Designing an antibody Fv against a DUF488 domain-containing protein

The starting design was an antibody Fv, with a heavy chain (HC) and a light chain (LC), modelled against a DUF488 domain-containing protein from a candidate division WOR-3 bacterium. All structures and outcomes described here were computed predictions, and none came from an experiment.

Target: MLKLIYTLGTGTRGIDNFLKIIKNFHIETVVDVRRFPTSKIEDFKKERLLLRCLKEGIEYIHLGDELGGYRKGGYEKWTKSDAFKSGIDKVAKIANNKIVCIICAETLPWKCHRRFIGKKLLTMGYRVIHIIDEKHTWVPKNESSKQMAFK

Starting design: VH: QVQLVQSGAEVKKPGASVKLSCKASGFTLADDYVSWVRQAPGQGLEWMGEIDLIDNETNYAQKFQGRVTITADTSTSTAYMELSSLRSEDTAVYYCARHPPLIYSVVTGNPVNDRISWGQGTLVTVSS VL: DIQMTQSPSSLSASVGDKVTITCHASQGIRNYLAWYQQKPGKAPKPLIYAASSLQSGVPSRFSGGGSGADYTLTISSLQPEDFATYYCQQFYTYPYTFGQGTKVEIK

Folding the sequences together gives this model.
């Protein structure tokens, strides 16, 4: 069964704008894939983000150990690890019942390790949409026709 | 100011190879797609292939598979196309074209990114 | 491969005429279509992206339409600088094929 999974970077946006985007896409669960879920913006530190999501009725889950960036040998090599596969399976289980958004720090999805998470989920039959901002999304050019085939 | 500058015209004999360059000026090739398109004299445009610099992947039209190699050097912002086993029907003007990452509108779901840049073209003549 | 067929292959028109060029894809391409203008000795110039989105700096007399497998380029009032060859290109699936071109000539 094809389900839709979103991704979003925290970037330099404020928490109110972040939550507005999350609500506009009807996201029910945020999966934080930052290896180190800290930020210069207080509301994006793990503990504060969890509370801010909770206030809005949005579930927060941290999978930084499984899916976080900053890996020796590069993230593409990390995608072959048992830990990565375990993290992907956890995301998939949630996504079968809830509208999920994977989050990391980088605004531009093509510069972020989340593109590799999206790529793996696509091979498993999920539709993946990388949110840039309120008005714009990204899907890799060579993957566009595959996702559209599941209309 | 922002442009793709291609290498100069080439004259080759059948069986030779040619390697053309396409250098970005006024911007950096980093997270782009670079395609190569040729046009034989008096003919239409023919897509040859492209390189995806985000994923470092290439895709070639079947007609050129095995003869064409597209590469890029991001440190010099230069893309290359090499065509081997040249024939007289390979005589054409060769263009490079740069495409940025595709951005989609949330409202329409359609692609909206439109910053396509073309090089000036390089004439390759293959004659005995 | 998706085959792109333009109609007509050529046409003669006068300044001020409305010109419509069609592009037929051998399957649906979901608005993944671009239009280009090319003058002799010059690289193609982008006009329309995603079937209907006008490129920056392109005059408003140019418009794109259509959906599915059938698309149009319209020039509402032909100008002297519009005499050129026009190409459509699909970018829905590899290889990203072009139409054969439509030459617009002065009558």
């Amino acid at each position: 069964m094809l389900k839709l999974i979103y991704t979003l970077g925290t970037g330099t946006r404020g928490i109110d704008n972040f939550l507005k985007i999350i609500k506009n896409f009807h996201i029910e669960t945020v999966v934080d894939v930052r290896r180190f879920p800290t930020s210069k913006i207080e509301d994006f530190k793990k503990e504060r983000l969890l509370l801010r999501c909770l206030k809005e009725g949005i579930e927060y889950i941290h999978l930084g150990d499984e899916l976080g960036g900053y890996r020796k040998g590069g993230y593409e090599k990390w995608t072959k690890s048992d830990a990565f596969k375990s993290g992907i399976d956890k995301v998939a289980k949630i996504a079968n019942n809830k509208i999920v958004c994977i989050i990391c720090a980088e605004t531009l999805p093509w510069k972020c390790h989340r593109r590799f998470i999206g790529k793996k989920l696509l091979t498993m039959g999920y539709r993946v949409i990388h949110i840039i901002d309120e008005k714009h999304t990204w899907v890799p050019k060579n993957e566009s026709s595959k996702q559209m085939a599941f209309k | 100011q922002v442009q793709l500058v291609q290498s100069g015209a080439e004259v080759k004999k059948p069986g030779a190879s040619v390697k053309l360059s396409c250098k970005a000026s006024g911007f950096t090739l980093a997270d782009d797609y670079v395609s190569w398109v040729r046009q034989a004299p008096g003919q239409g445009l023919e897509w040859m292939g492209e390189i995806d610099l985000i994923d470092n992947e290439t895709n070639y039209a079947q007609k050129f598979q095995g003869r064409v190699t597209i590469t890029a050097d991001t440190s010099t912002s230069t893309a290359y196309m090499e065509l081997s086993s040249l024939r007289s029907e390979d005589t054409a003007v060769y263009y490079c074209a740069r495409h940025p990452p595709l951005i989609y509108s949330v409202v329409t779901g359609n692609p909206v990114n439109d910053r396509i840049s073309w090089g000036q073209g390089t004439l390759v003549t293959v004659s005995s | 491969d998706i085959q792109m067929t333009q109609s007509p292959s050529s046409l003669s028109a006068s300044v001020g005429d409305k010109v419509t060029i069609t592009c037929h894809a051998s399957q649906g391409i979901r608005n993944y279509l671009a239009w280009y203008q090319q003058k002799p000795g010059k690289a193609p110039k982008p006009l329309i992206y995603a079937a209907s989105s006008l490129q920056s700096g392109v005059p408003s007399r140019f418009s794109g339409g259509g959906s599915g497998a059938d698309y149009t380029l319209t020039i509402s009032s032909l100008q002297p600088e519009d005499f050129a060859t026009y190409y459509c290109q699909q970018f829905y699936t590899y290889p990203y094929t072009f139409g054969q071109g439509t030459k617009v000539e002065i009558k």

Numbering runs sequentially along each chain. Binder residues are marked HC or LC, and unmarked residues are the target's.

The third HC loop lay along a target strand, with backbone hydrogen bonds from HC Tyr104 to Thr137 and from HC Val106 to Lys135. HC Ile54, HC Pro101 and HC Ile103 gathered around Trp110. Salt bridges joined HC Asp31 to Lys111, HC Glu50 to Lys141, HC Asp55 to Arg115 and Lys119, and HC Glu57 to Lys119. The LC rested on the stretch from Lys141 to Met148. Each step made swaps in the template, meaning the best design up to that point.

1. The swaps were HC Ile54Glu/Glu57Asp and LC Tyr96Ser. HC Ile54 had packed against Trp110 and Arg115, HC Glu57 had paired with Lys119, and LC Tyr96 had leaned on Lys141. The set was predicted to be severely damaging and was dropped. No reliable pose emerged, though placing a charge against Trp110 and shortening the other side chains may each have contributed.

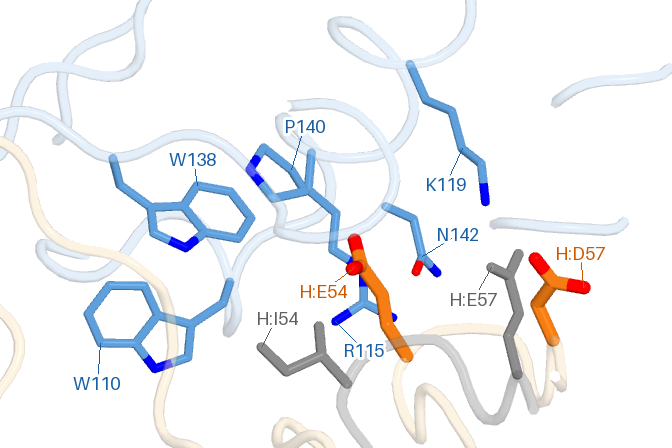
HC Ile54Glu/Glu57Asp near Trp110, Arg115 and Lys119, with old side chains in gray, new ones in orange and target residues in blue. Only one of the repeated predictions is pictured each time, with dashes for its possible hydrogen bonds; a bond that most other predictions lack is treated as absent in the text.

2. HC Ile54Tyr/Val106Asn replaced the isoleucine beside Trp110 and a valine that had nestled against Phe25, Lys135 and His136. This was predicted to be highly damaging, so the template stood. The binder could not be placed with confidence. A bulky ring may have crowded one site, while a polar amide may have suited Phe25 poorly.

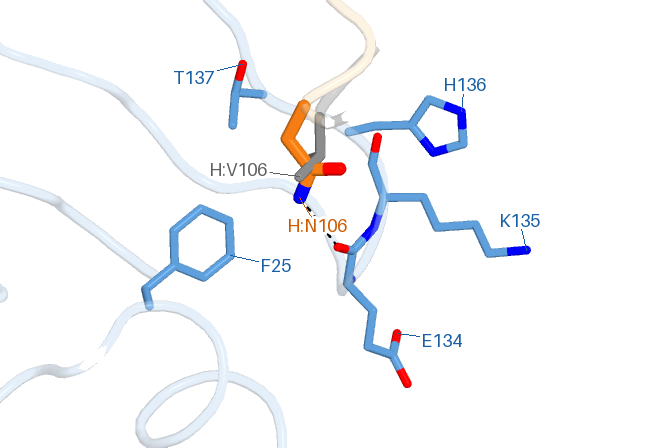
HC Val106Asn beside Phe25, Lys135 and His136.

3. HC Glu50Asp/Ile54Leu shortened the acid paired with Lys141 and reshaped the side chain on Trp110 and Arg115. The pair was predicted to be damaging and was not kept. With no trustworthy pose, one could only infer that reach or branching mattered even when chemical class was preserved.

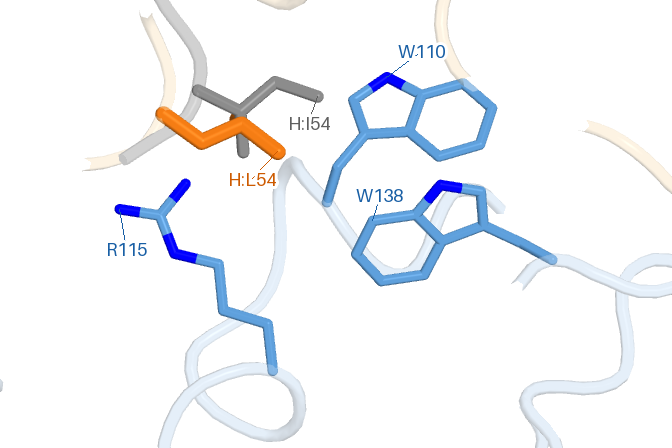
HC Ile54Leu beside Trp110, Arg115 and Trp138.

4. In HC Leu102Phe/Tyr104Trp, the leucine had only grazed Thr137 to Val139 and Lys141, while the tyrosine had covered Val139 and hydrogen-bonded to Ser144. Predicted to be damaging, the swaps were discarded. The phenylalanine reached Lys141, and the tryptophan kept the Thr137 backbone bond and Val139 packing. However, the Ser144 bond disappeared and HC Val106 left Phe25, suggesting that the larger rings disturbed the loop's fit.

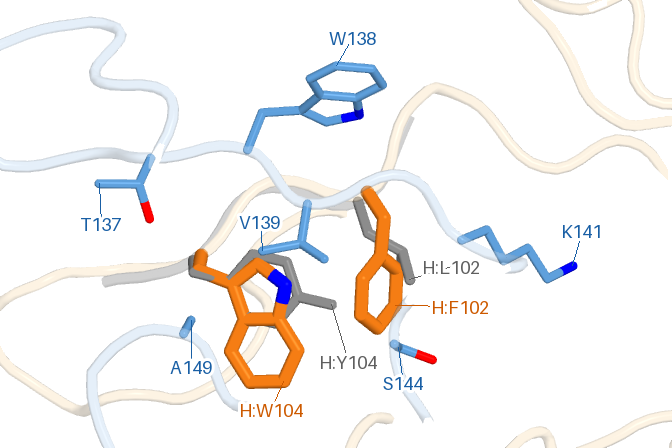
HC Leu102Phe/Tyr104Trp with Thr137, Val139, Lys141 and Ser144.

5. HC Leu102Phe, at that lightly touching position, was next joined by LC Tyr96Phe, which took the hydroxyl off a ring resting on Lys141. The result was predicted to be damaging, leaving the template unchanged. HC Phe102 merely brushed the strand, and LC Phe96 had no lasting contact. HC Glu57 also lost Lys119, and LC Tyr32 lost Ser144 and Met148. The hydroxyl may have helped seat the LC.

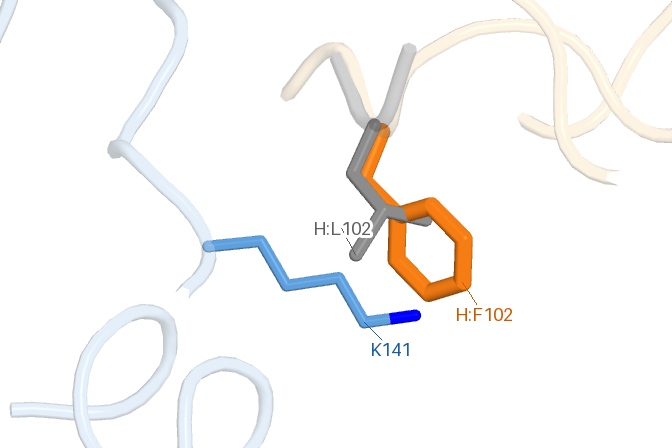
HC Leu102Phe next to Lys141.

6. LC Arg30Tyr/Tyr92Glu changed residues that had both lain against Met148, with the tyrosine also touching Ser145. This step was predicted to be damaging and was set aside. LC Tyr30 only skimmed Met148 and Ala149, LC Glu92 held only Ser145, and HC Tyr33 lost its bond to the Lys141 backbone. Packing given up without replacement was a likely cause.

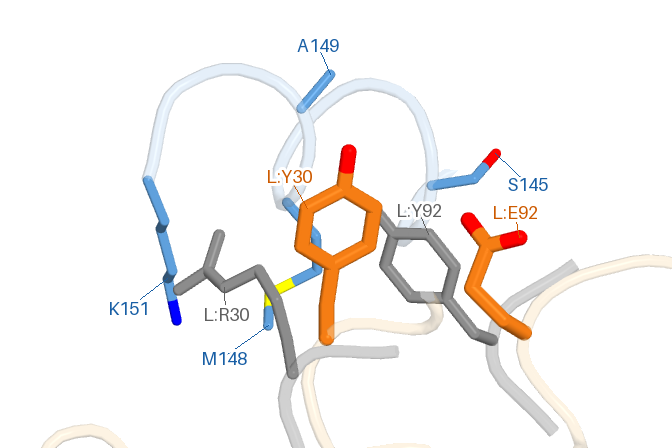
LC Arg30Tyr/Tyr92Glu near Ser145, Met148 and Ala149.

7. HC Leu102Glu/Pro111Leu put an acid where leucine had grazed the strand and Lys141, and replaced a proline with no stable target contact. The combination was predicted to be advantageous and became the template. HC Glu102 packed against Lys141, while HC Leu111 stayed out of steady contact. LC Tyr32, LC Phe91 and LC Tyr92 now engaged Lys146, although LC Tyr32 left Ser144 and Met148 and HC Tyr33 lost its Lys141 hydrogen bond. An acid plausibly suited these lysines, but neither swap was tested alone.

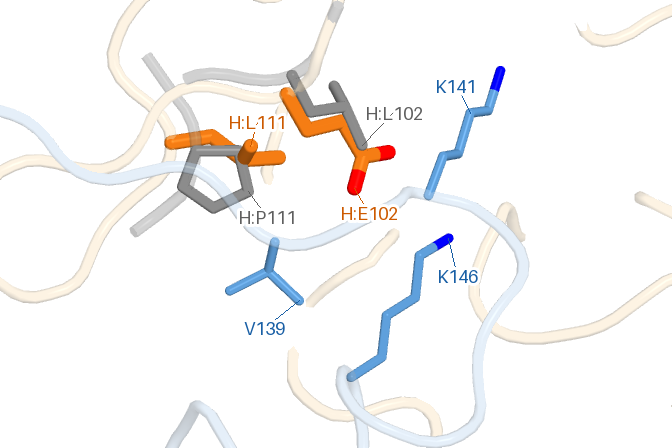
HC Leu102Glu/Pro111Leu shown with Val139, Lys141 and Lys146.

8. Next came HC Asp55Glu/Tyr104Glu/Ser105Asp. The aspartate had bridged Arg115 and Lys119, the tyrosine had bonded to the Thr137 backbone and covered Val139, and the serine had hardly reached Lys135. Predicted to be advantageous, these swaps were carried into the template. HC Glu55 kept its salt bridges and added packing against Lys119. HC Glu104 kept the Thr137 bond, lay against Ala149 and Phe150, and hydrogen-bonded to the backbone of Phe150 and Lys151. HC Asp105 remained peripheral, and HC Glu102 traded Lys141 packing for a backbone bond with Val139. Securing the target's tail and complementing its positive charge probably helped, though the credit could not be divided.

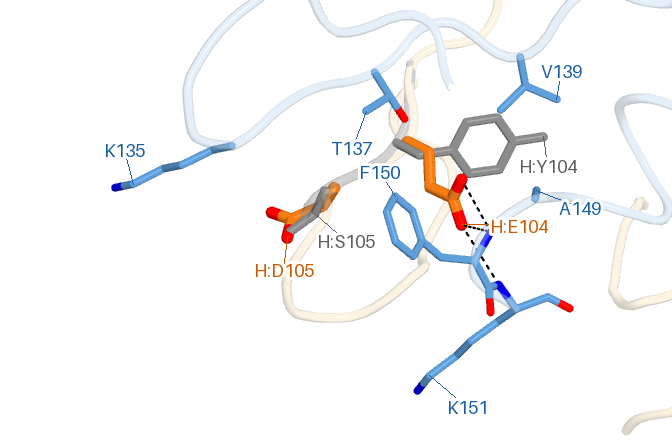
HC Tyr104Glu/Ser105Asp with Lys135, Thr137, Ala149, Phe150 and Lys151.

9. HC Gly109Arg accompanied LC Arg30Ser/Thr93Arg. In the template, LC Arg30 packed against Gln147 and hydrogen-bonded to the backbone of Lys146 and Gln147, while the glycine brushed Lys151 and the threonine brushed Glu143. The trio was predicted to be damaging and was dropped. LC Arg93 met Glu143, but LC Ser30 held nothing, and HC Arg109 sat near the target's Arg127. Lost hydrogen bonds and charge repulsion were both plausible costs.

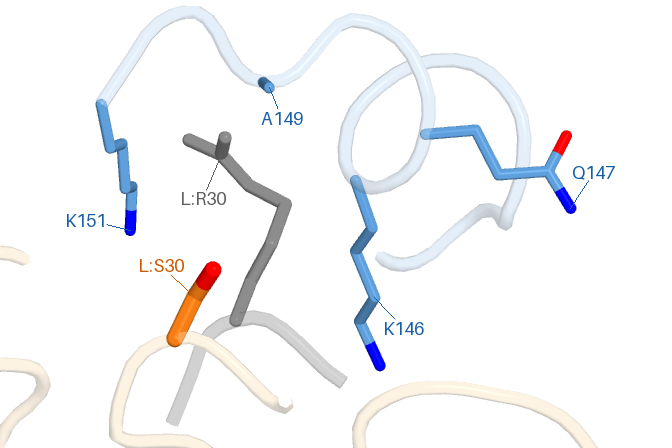
LC Arg30Ser beside Lys146 and Gln147.

10. LC Arg30Ser/Thr93Arg was then made without an HC swap, replacing the arginine on Lys146 and Gln147 and the threonine near Glu143. It too was predicted to be damaging, and the template stayed. The serine only grazed Met148, the new arginine found no steady partner, and LC Tyr92 lost its backbone bond to Lys146. The LC pair was thus enough to do harm, probably by loosening the tail.

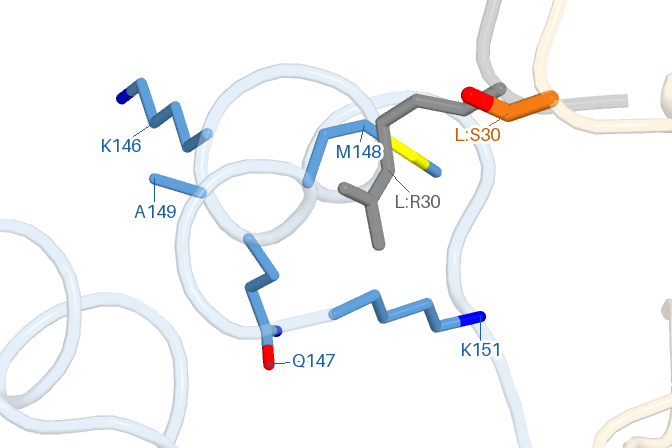
LC Arg30Ser with Lys146, Gln147 and Met148.

11. HC Ile116Val, at a position without stable target contact, was paired with LC Arg30Ser at the Lys146 and Gln147 site. The pair was discarded after being predicted to be damaging. Neither new residue held the target. Despite HC gains at Lys141 and Asn142, LC Tyr32 and LC Phe91 let go of Lys146, pointing toward the missing arginine as the cause.

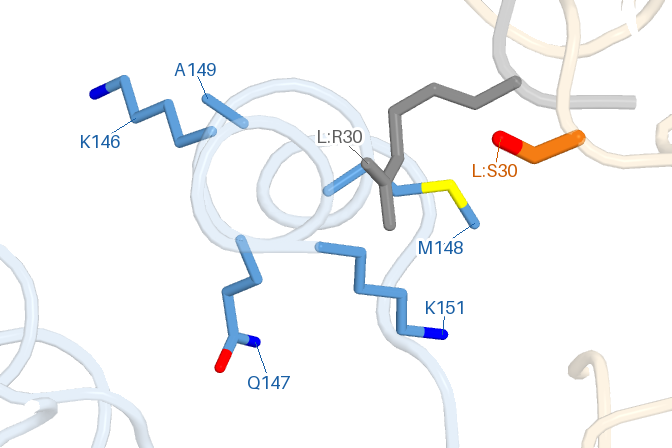
LC Arg30Ser near Lys146, Gln147 and Ala149.

12. This step combined HC Arg115Lys, at another position lacking steady contact, with LC Arg30Ser/Thr93Arg, where the old residues had held Lys146 and Gln147 and brushed Glu143, respectively. Again the change was predicted to be damaging and was not adopted. HC Lys115 gained no partner, the new LC residues only skimmed Met148 and Ser145, and LC Tyr32 and LC Phe91 lost Lys146. Every design containing LC Ser30 also lost packing between HC Glu104 and Ala149, suggesting that LC Arg30 positioned the tail for both chains.

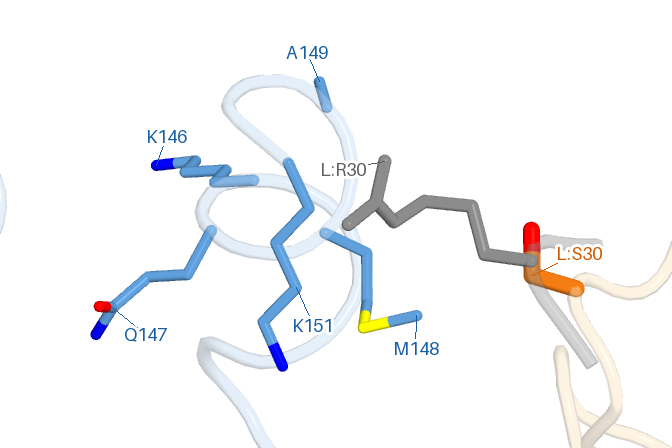
LC Arg30Ser alongside Lys146, Gln147, Met148 and Lys151.

13. HC Glu102Gln/Glu104Phe and LC Arg30Glu replaced the residue backbone-bonded to Val139, the acid holding Ala149 to Lys151, and the arginine on Lys146 and Gln147. Together they were predicted to be damaging, so the template remained. HC Gln102 reached Lys141 and Ser144, but HC Phe104 kept only the Thr137 bond and LC Glu30 scarcely met Met148. Other LC contacts with Lys146 fell away too, so release of the tail was the likely reason.

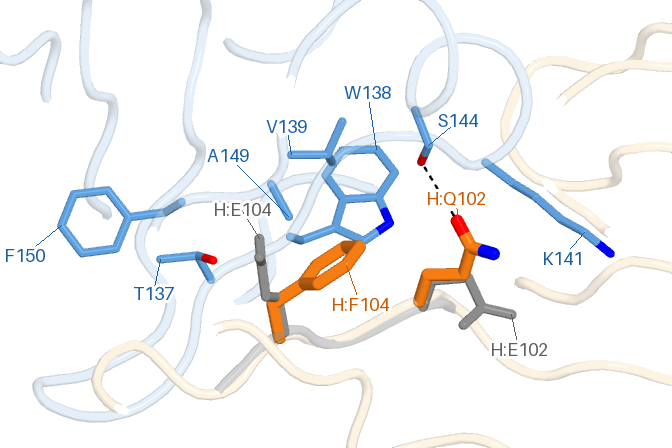
HC Glu102Gln/Glu104Phe with Thr137, Val139, Lys141, Ser144 and Phe150.

14. HC Pro101Gly/Glu102Ile and LC Tyr32Phe altered residues that had contacted Trp110, Val139 and Lys146, respectively. The step was predicted to be severely damaging and went no further. There was no dependable pose to explain why. Glycine may have removed packing and made the loop too flexible, but the lost acid or hydroxyl could also have mattered.

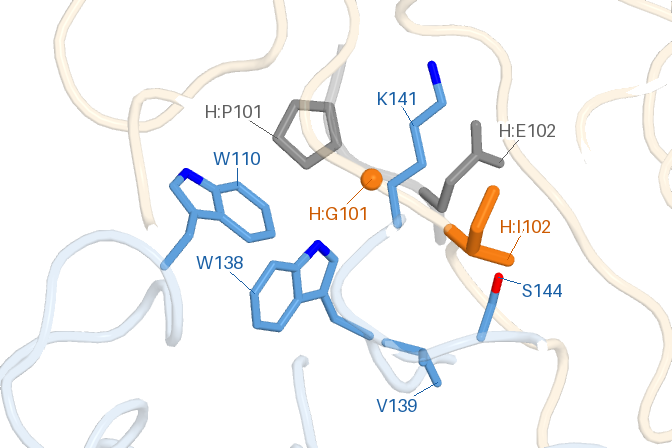
HC Pro101Gly/Glu102Ile near Trp110, Val139 and Lys141.

15. In LC Arg30His/Tyr92Arg/Tyr96Gln, all the old residues had hydrogen-bonded to Lys146. The first two had also bonded to Gln147, and the last had rested on Lys141. These swaps were predicted to be damaging and were left out. The pose shifted, with LC His30 and LC Arg92 settling on Met148 and LC Gln96 just brushing Lys141. New salt bridges from HC Glu57 to Lys119 and HC Glu102 to Lys141 apparently could not make up for losing the network around Lys146.

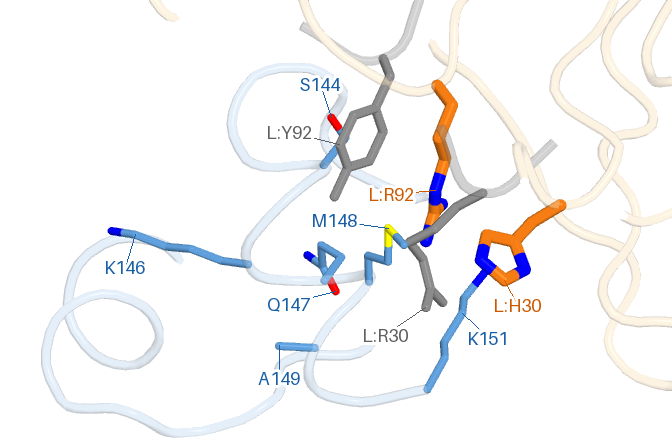
LC Arg30His/Tyr92Arg beside Lys146, Gln147 and Met148.

16. HC Glu55Asn/Ile103Lys and LC Tyr32Phe replaced the acid bridging Arg115 and Lys119, the isoleucine against Trp110 and His136, and the tyrosine on Lys146. Predicted to be highly damaging, the set was dropped. No convincing pose was found. Removing an acid and putting lysine into a nonpolar contact on an already basic surface offered a reasonable explanation.

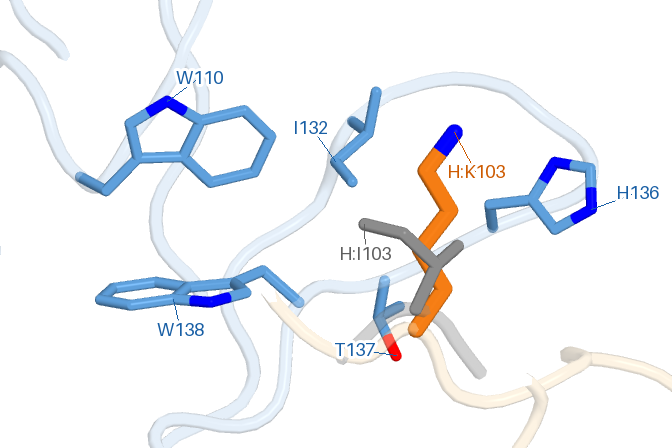
HC Ile103Lys near Trp110, Ile132 and His136.

The best design overall was the template from step 8, carrying HC Asp55Glu/Leu102Glu/Tyr104Glu/Ser105Asp/Pro111Leu with an unchanged LC. It was predicted to be far better than the start, and its interface was modelled with moderate confidence.

Final design: VH: QVQLVQSGAEVKKPGASVKLSCKASGFTLADDYVSWVRQAPGQGLEWMGEIDLIENETNYAQKFQGRVTITADTSTSTAYMELSSLRSEDTAVYYCARHPPEIEDVVTGNLVNDRISWGQGTLVTVSS VL: DIQMTQSPSSLSASVGDKVTITCHASQGIRNYLAWYQQKPGKAPKPLIYAASSLQSGVPSRFSGGGSGADYTLTISSLQPEDFATYYCQQFYTYPYTFGQGTKVEIK

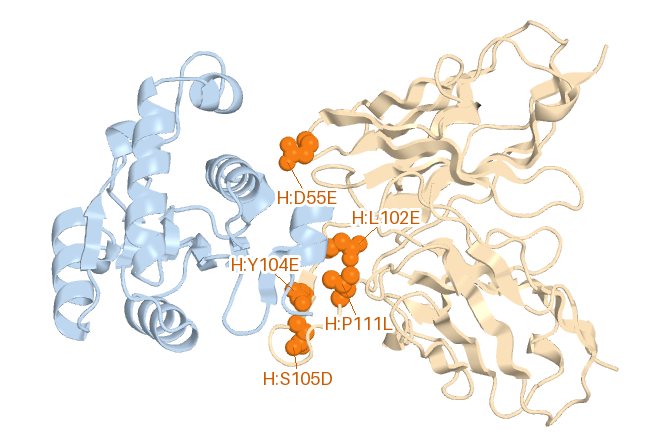
The whole final complex, with the target in pale blue, the binder in pale orange and side chains that differ from the start as orange spheres.

The predictions favored acidic side chains arranged around a compact nonpolar center, although grouped swaps left each position's preference an inference. HC Ile54, HC Pro101 and HC Ile103 supplied the packing at Trp110, as HC Val106 did at Phe25. Acids at HC positions 31, 50 and 55 paired with Lys111, Lys141, Arg115 and Lys119. The backbone of HC positions 102, 104 and 106 bonded along the target strand, and the favored designs had glutamate at HC 102 and, in the best one, at HC 104, where it reached the tail.

On the LC, the predictions favored a long hydrogen-bond donor, LC Arg30, and tyrosines at LC positions 32, 92 and 96 around Lys146. They disfavored sets of swaps that put polar or charged groups in the nonpolar center, replaced HC Ile54 or LC Arg30, placed phenylalanine or tryptophan at HC 102 or 104, or brought positive charge near the target's basic residues.